# Fitting an antibody Fv to an archaeal Smr/MutS family protein

Target, an archaeal Smr/MutS family protein, possibly a single domain of it: MTQRPVIDVHGMTREEAVRTIRANLLAFYDMGFPEVHIIHGKGQGILRDTVRDLLRATTFVRKARSGRPNEGGSGVTVAVFS

Starting antibody Fv, heavy and light variable domains: VH: EVQLVESGGGLVQPGKSLKLSCEASGFTFRDNVMHWVRQAPGRGLESVAYIQSDSDEKKYADAVKGRFTVSRDNAKNLLFLQMNILKSEDTAMYYCARLPGKRDYWGQGTMVTVSS VL: DIQMTQSPSSLPASLGDRVTINCQASQDIFNGLNWYQQKPGKAPKLLIYYASKLKDGVPSRFSGSGSGRDSSFTISSLESEDIGSYYCQQVLLFPLTFGPGTKLEIK

The site spans a target helix running through Arg19, Arg22, Ala23, Leu26, Tyr29 and Asp30, a helix-to-loop stretch from Arg56 to Val61, and nearby Arg62 and Ser82. At the start, light CDR-L1 and CDR-L2 rest on the first helix, while CDR-L3 hydrogen-bonds to target Ala57 and Thr59. Antibody residues are numbered sequentially along each chain.

Every structure and outcome here is a computed prediction, untested by experiment. Each mutant is built on, and compared with, the current lead, meaning the best design so far.

## 1. Heavy 102

Q: Heavy Lys102, in CDR-H3, has no lasting contact with the target. What does p.Lys102His do?

A: Computed binding stays about level, and the starting design remains the current lead. Histidine finds no steady partner either, which probably explains the indifference.

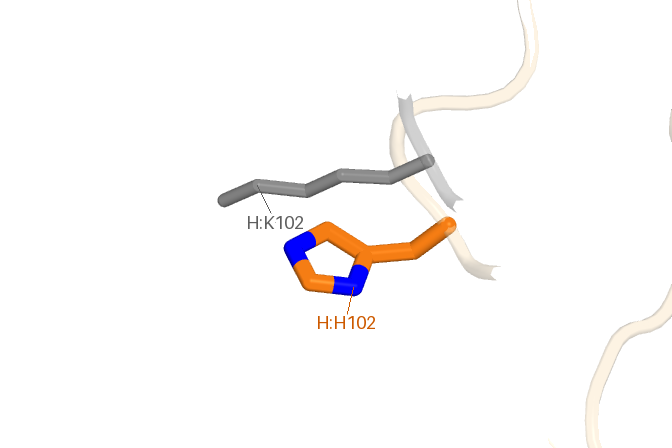
Heavy p.Lys102His has no target residue near enough to draw; close-ups show old side chains in gray, new ones in orange and target residues in blue. These views use one predicted model apiece and draw its polar contacts as dashes; the text follows the consensus of the predictions, so the two can differ.

## 2. Light 50, 53, 93 and 94

Q: Light Tyr50 lies against target Tyr29, and light Lys53 forms a salt bridge with Asp30. Light Leu93 and Phe94 touch target Ala57, with Phe94 also bonding to its backbone and touching Thr59. How does light p.Tyr50Val/p.Lys53His/p.Leu93Gln/p.Phe94Thr fare?

A: It is predicted to bind far more weakly and is dropped. No reliable binding pose emerges. Removing two aromatic rings, a leucine and a positive charge plausibly undermines both parts of the site, though no single swap can be blamed.

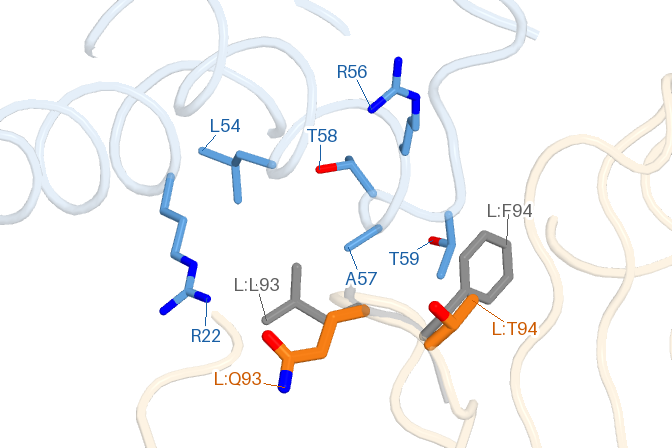
Light p.Phe94Thr/p.Leu93Gln, overlaid on the earlier design's pose, near target Arg22, Ala57 and Thr59.

## 3. Heavy 31 and 102, light 93 and 96

Q: Heavy Asp31 grazes target Arg62, and heavy Lys102 has no steady partner. Light Leu93 and Leu96 rest on target Ala57 and Thr59, respectively. What follows from heavy p.Asp31Asn/p.Lys102His with light p.Leu93Ile/p.Leu96Val?

A: Computed binding goes up, making this the current lead. Heavy Asn31 settles against target Arg62, light Ile93 shifts to Arg22, and light Val96 only brushes Thr59. Heavy His102 still has no partner and was neutral alone, so the gain probably lies among the other swaps, perhaps in packing along the arginines' long side chains.

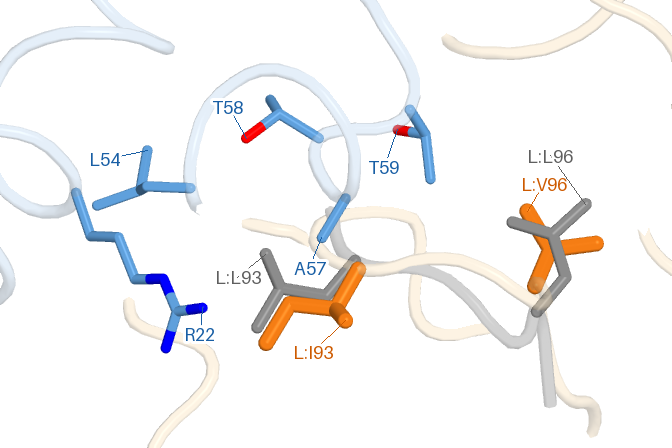
Light p.Leu93Ile/p.Leu96Val beside target Arg22, Ala57 and Thr59.

## 4. Heavy 54 and 103, light 30 and 92

Q: Heavy Asp54 has no steady contact, while heavy Arg103 hydrogen-bonds to the backbone of target Ser82. Light Phe30 covers target Arg22 and Ala23, and light Leu92 pairs backbones with Thr59. What about heavy p.Asp54Tyr/p.Arg103Lys plus light p.Phe30Tyr/p.Leu92Asn?

A: The mutant is predicted to bind more weakly and is set aside. Its pose is too uncertain to read contacts from. Added polarity at light 30 and 92 may suit the helix face poorly, but the heavy swaps could also contribute.

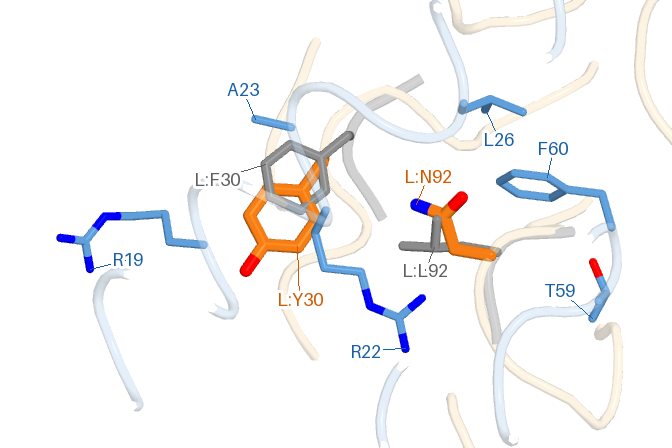
Light p.Leu92Asn/p.Phe30Tyr near target Arg22, Ala23, Leu26 and Thr59.

## 5. Heavy 52, 53, 57 and 103

Q: In CDR-H2, heavy Gln52 skims target Arg56, Val61 and Arg62, heavy Ser53 skims Arg62, and heavy Glu57 packs and forms a salt bridge with Arg56. Heavy Arg103 bonds to target Ser82. What does heavy p.Gln52Arg/p.Ser53Gly/p.Glu57Ser/p.Arg103Ser change?

A: Predicted binding is essentially unchanged, so the current lead stays. Heavy Arg52 hydrogen-bonds to the backbone of target Arg56, Val61 and Arg62, but brings its positive charge close to Arg56. Heavy Ser57 replaces the salt bridge with a hydrogen bond, while Gly53 and Ser103 lose touch. Gains and losses seem to cancel.

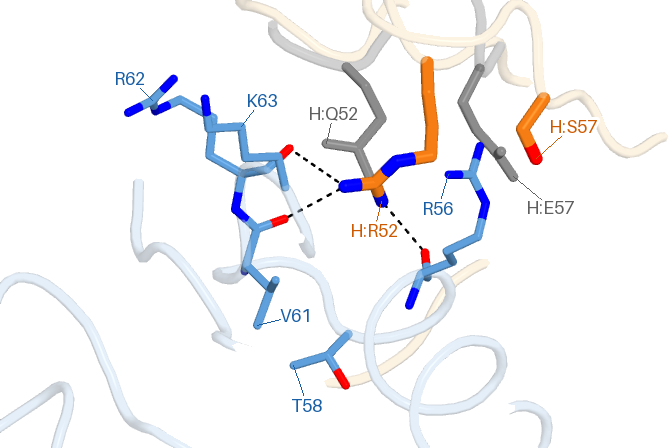
Heavy p.Gln52Arg/p.Glu57Ser with target Arg56, Val61 and Arg62.

## 6. Heavy 33

Q: Heavy Val33, in CDR-H1, only just reaches target Thr59 and Ser82. What is the effect of p.Val33Ile?

A: This mutant is predicted to bind more tightly and becomes the current lead. Heavy Ile33 packs against target Ser82, and heavy Gln52 gains a hydrogen bond to the Val61 backbone. The extra carbon likely closes a small gap while preserving valine's branched shape.

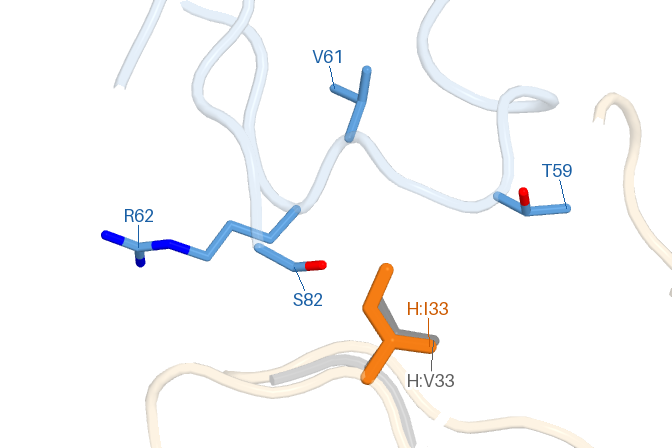
Heavy p.Val33Ile among target Thr59, Val61, Arg62 and Ser82.

## 7. Light 91

Q: Light Val91, in CDR-L3, hydrogen-bonds to target Thr59 through its own backbone. How does p.Val91Ile compare?

A: Up goes computed binding, and the mutant takes over as the current lead. Light Ile91 keeps that bond and now reaches target Leu26, while heavy His102 comes to rest on Tyr29. The longer side chain probably helps by burying more of an oily patch on the helix.

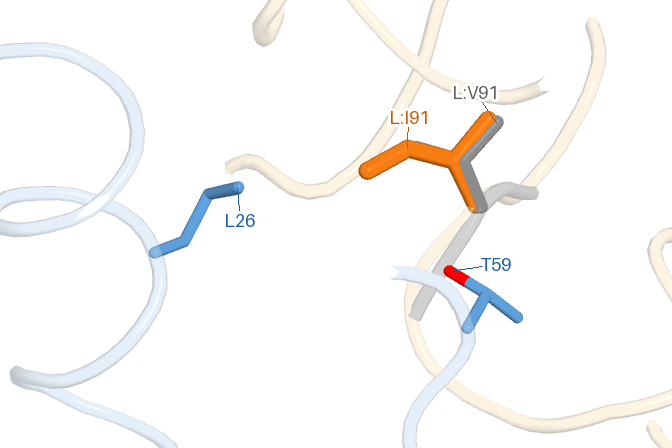
Light p.Val91Ile with target Leu26 and Thr59.

## 8. Light 32

Q: Light Gly32, in CDR-L1, lies at the edge of contact with target Leu26. What happens with p.Gly32Met?

A: Computed binding falls sharply, and the swap is discarded. The complex has no dependable pose. There may be no room for a long side chain here, or the loop may need a backbone shape that glycine adopts easily.

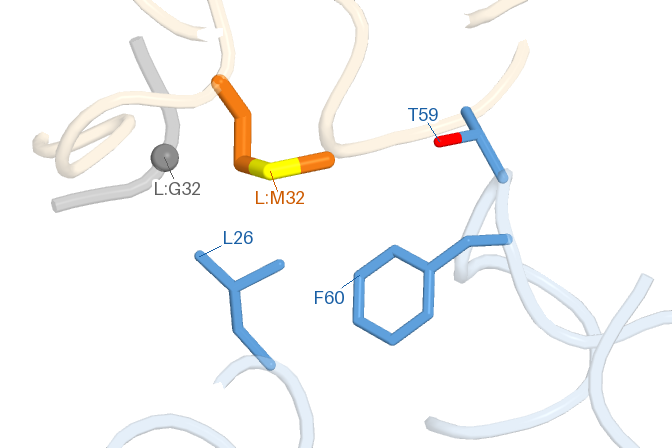
Light p.Gly32Met near target Leu26, Thr59 and Phe60.

## 9. Light 30, 32, 53 and 91

Q: Light Phe30 spreads over target Arg19, Arg22 and Ala23, and light Lys53 pairs with Asp30. Light Gly32 grazes target Leu26, while light Ile91 packs against it and bonds to Thr59. Where does light p.Phe30Asn/p.Gly32Lys/p.Lys53Arg/p.Ile91Val land?

A: It is predicted to bind much more weakly, leaving the current lead in place. No pose can be trusted. The swaps cannot be separated, but light 32 again receives a long side chain, and valine at light 91 undoes an earlier gain.

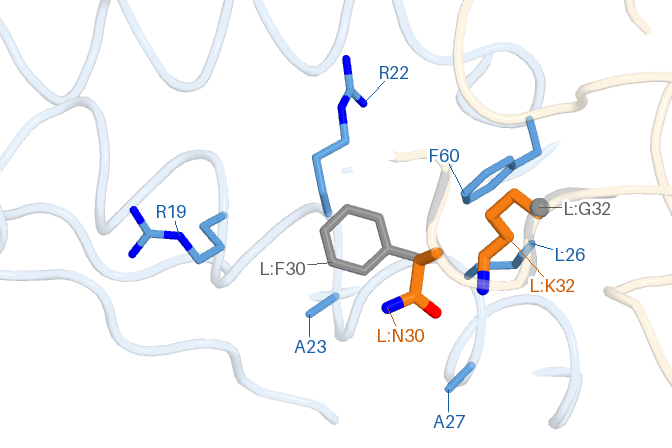
Light p.Phe30Asn/p.Gly32Lys, overlaid on the earlier design's pose, near target Arg19, Arg22, Ala23 and Leu26.

## 10. Heavy 32 and 54, light 30 and 94

Q: Heavy Asn32 brushes target Ser82, and heavy Asp54 has no steady partner. Light Phe30 covers target Arg19, Arg22 and Ala23, while light Phe94 covers Ala57, Thr58 and Thr59. What comes of heavy p.Asn32Ser/p.Asp54Gly with light p.Phe30Asn/p.Phe94Val?

A: Computed binding goes down steeply, and the mutant is not kept. Light Asn30 scarcely reaches the helix, and light Val94 keeps the backbone bond to target Ala57 but loses Thr58. Neither new heavy residue makes steady contact. Lost aromatic coverage is a likely cause, despite a new hydrogen bond from heavy Asn31 to target Arg62.

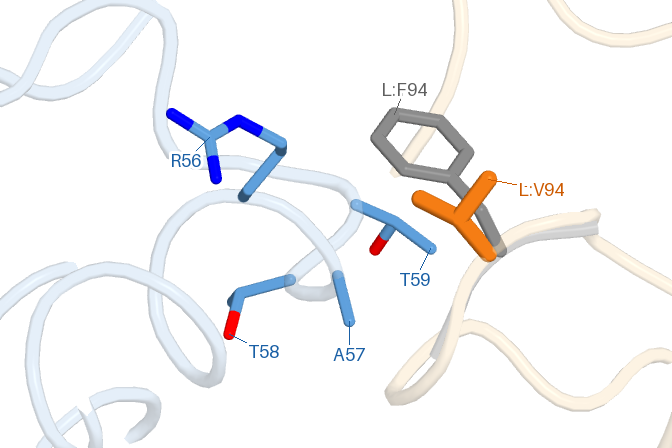
Light p.Phe94Val beside target Ala57, Thr58 and Thr59.

## 11. Heavy 57

Q: Heavy Glu57 lies along target Arg56. What does p.Glu57Leu do?

A: Far weaker binding is predicted, so glutamate stays. Leucine still packs against target Arg56, although heavy His102 loses Tyr29. The contacts hardly explain so large a drop. Since serine was tolerated in mutant 5, albeit with other swaps, the arginine may simply favor a polar neighbor.

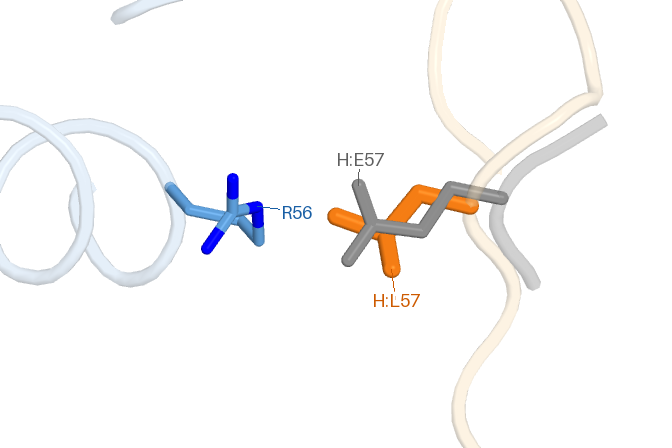
Heavy p.Glu57Leu next to target Arg56.

## 12. Heavy 31, 33 and 100, light 91

Q: Heavy Asn31 touches target Arg62, heavy Ile33 touches Arg62 and Ser82, and heavy Pro100 sits on Thr59 and Phe60. Light Ile91 meets target Leu26 and Thr59. How does heavy p.Asn31Ile/p.Ile33Pro/p.Pro100Thr with light p.Ile91Val perform?

A: Computed binding goes down a long way, and the current lead holds. All the swapped heavy positions lose steady contact, and light Val91 keeps its backbone bond but misses target Leu26. New packing by light Tyr50 and Leu92 apparently cannot offset such widespread losses.

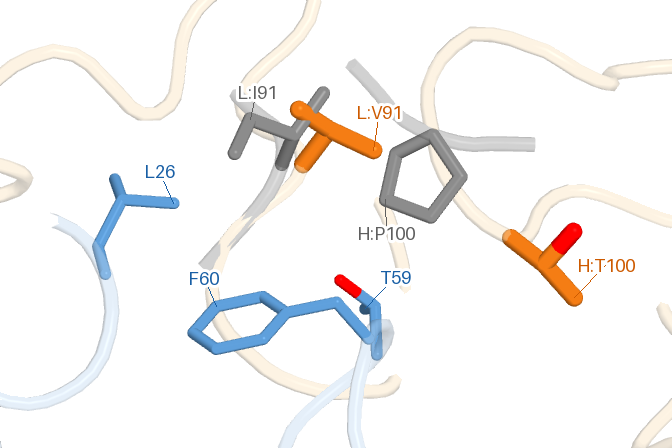
Light p.Ile91Val and heavy p.Pro100Thr with target Leu26, Thr59 and Phe60.

## 13. Heavy 52, 53 and 103, light 94

Q: Heavy Gln52 bonds to the target Val61 backbone and, like heavy Ser53, touches Arg62. Heavy Arg103 hydrogen-bonds to target Tyr29 and Ser82, and light Phe94 covers Ala57 through Thr59. What about heavy p.Gln52Asn/p.Ser53Gly/p.Arg103Ser plus light p.Phe94Leu?

A: The combination is predicted to bind more weakly and is left behind. Light Leu94 retains phenylalanine's partners, but the shortened heavy residues lose theirs. Heavy Ile33 slips off target Ser82, and heavy Pro100 leaves Thr59 and Phe60 while gaining a backbone bond to Tyr29. The heavy chain's grip seems looser, though the responsible swap is unclear.

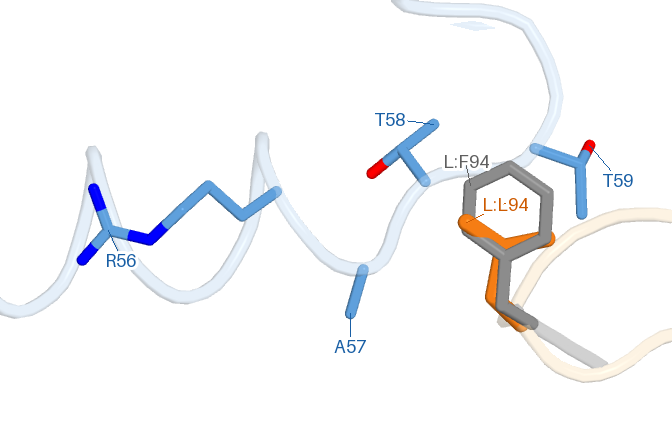
Light p.Phe94Leu near target Arg56, Ala57, Thr58 and Thr59.

## 14. Heavy 101

Q: Heavy Gly101, in CDR-H3, makes no persistent target contact. How does p.Gly101Val fare?

A: Predicted binding weakens greatly, and glycine is retained. Valine does gain packing against target Tyr29, so the contacts do not account for the result. A branched residue may strain a loop that relies on glycine's backbone freedom.

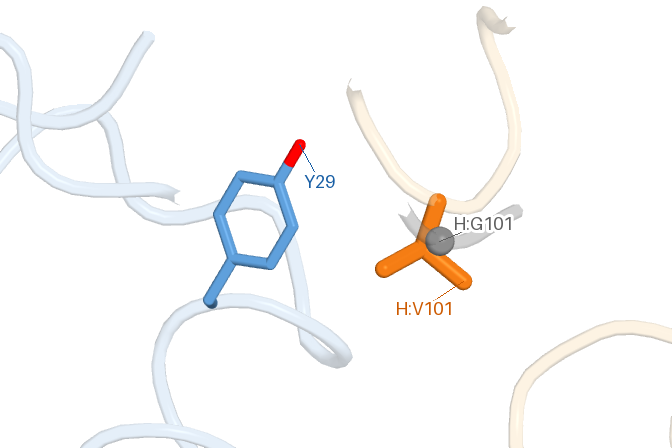
Heavy p.Gly101Val beside target Tyr29.

## 15. Light 94

Q: Light Phe94 pairs backbones with target Ala57 and lies across Ala57, Thr58 and Thr59. What does p.Phe94Leu do alone?

A: Computed binding goes down, so the current lead stands. Leucine keeps the same partners, yet heavy Ile33 loses target Ser82, and heavy Gln52 loses Val61 and Arg62. The broad ring may hold the target loop where the heavy chain can reach it. This swap could also explain part of mutant 13's decline.

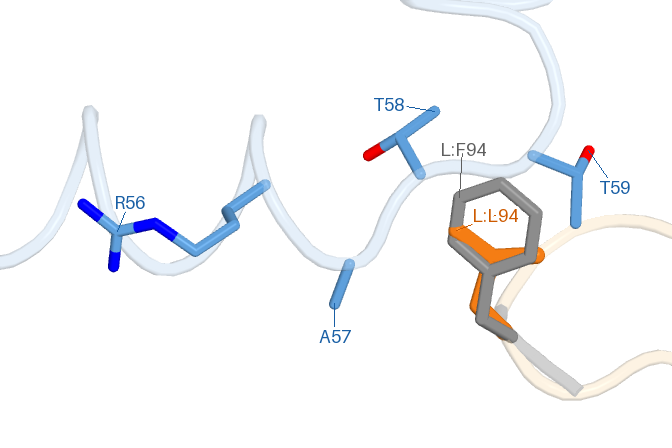
Light p.Phe94Leu against target Ala57, Thr58 and Thr59.

## 16. Light 93

Q: Light Ile93 leans on target Arg22. What results from p.Ile93Phe?

A: The mutant is predicted to bind far more weakly and is passed over. The ring still meets target Arg22, and light Tyr50 and Leu92 gain packing on Tyr29 and Phe60. However, heavy Ile33 loses target Ser82, and heavy Gln52 and Ser53 lose Arg62. The added bulk may tilt the antibody away from that side.

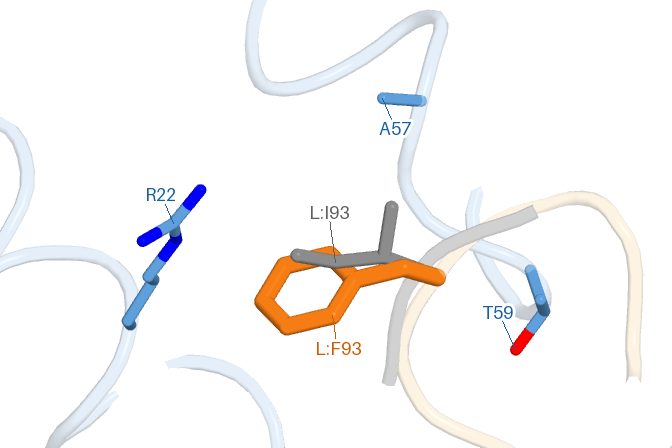
Light p.Ile93Phe with target Arg22, Ala57 and Thr59.

## 17. Heavy 100

Q: Heavy Pro100, in CDR-H3, nestles against target Thr59 and Phe60. What is the effect of p.Pro100Gly?

A: Weaker binding is predicted, and proline stays. Glycine makes no steady contact, and light Ile91 loses target Leu26, although heavy Ile33 gains a backbone bond to Ser82. Proline probably supplies both a packing surface and loop stiffness, which fits threonine's loss of contact in mutant 12.

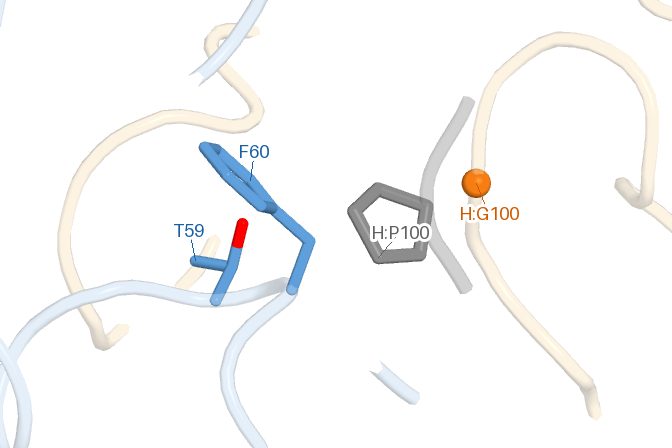
Heavy p.Pro100Gly near target Thr59 and Phe60.

## What this target wants

The best design overall is mutant 7, carrying heavy p.Asp31Asn/p.Val33Ile/p.Lys102His and light p.Val91Ile/p.Leu93Ile/p.Leu96Val. It is predicted to bind far more tightly than the start, with a confidently modelled interface.

Final sequence: VH: EVQLVESGGGLVQPGKSLKLSCEASGFTFRNNIMHWVRQAPGRGLESVAYIQSDSDEKKYADAVKGRFTVSRDNAKNLLFLQMNILKSEDTAMYYCARLPGHRDYWGQGTMVTVSS VL: DIQMTQSPSSLPASLGDRVTINCQASQDIFNGLNWYQQKPGKAPKLLIYYASKLKDGVPSRFSGSGSGRDSSFTISSLESEDIGSYYCQQILIFPVTFGPGTKLEIK

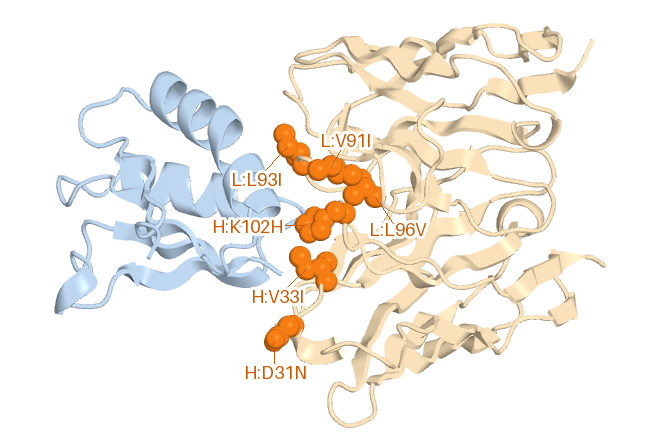
The final complex, with the target pale blue, the antibody pale orange and side chains that differ from the start as orange spheres.

The predictions favor a light CDR-L3 whose backbone, at 91, 92 and 94, hydrogen-bonds to target Thr59 and Ala57. Its side chains need closely matched sizes: isoleucine at 91 to reach target Leu26, a medium aliphatic residue at 93 against Arg22, and phenylalanine at 94 across the loop. Light Phe30, Tyr50 and Lys53 cover the helix and pair with target Asp30, though none was tested alone.

On the heavy chain, the predictions favor isoleucine at 33 against target Arg62 and Ser82, proline at 100 against Thr59 and Phe60, and polar residues at 52 and 57 facing the Val61 backbone and Arg56. Heavy Asn31 and Ser53 add packing on target Arg62, while heavy His102 and Arg103 meet Tyr29.

They disfavor bulky replacements for light Gly32 or heavy Gly101, phenylalanine at light 93, smaller side chains at light 94, and leucine at heavy 57. Modest enlargement of a side chain already near the target tends to fare best, provided both antibody chains stay seated.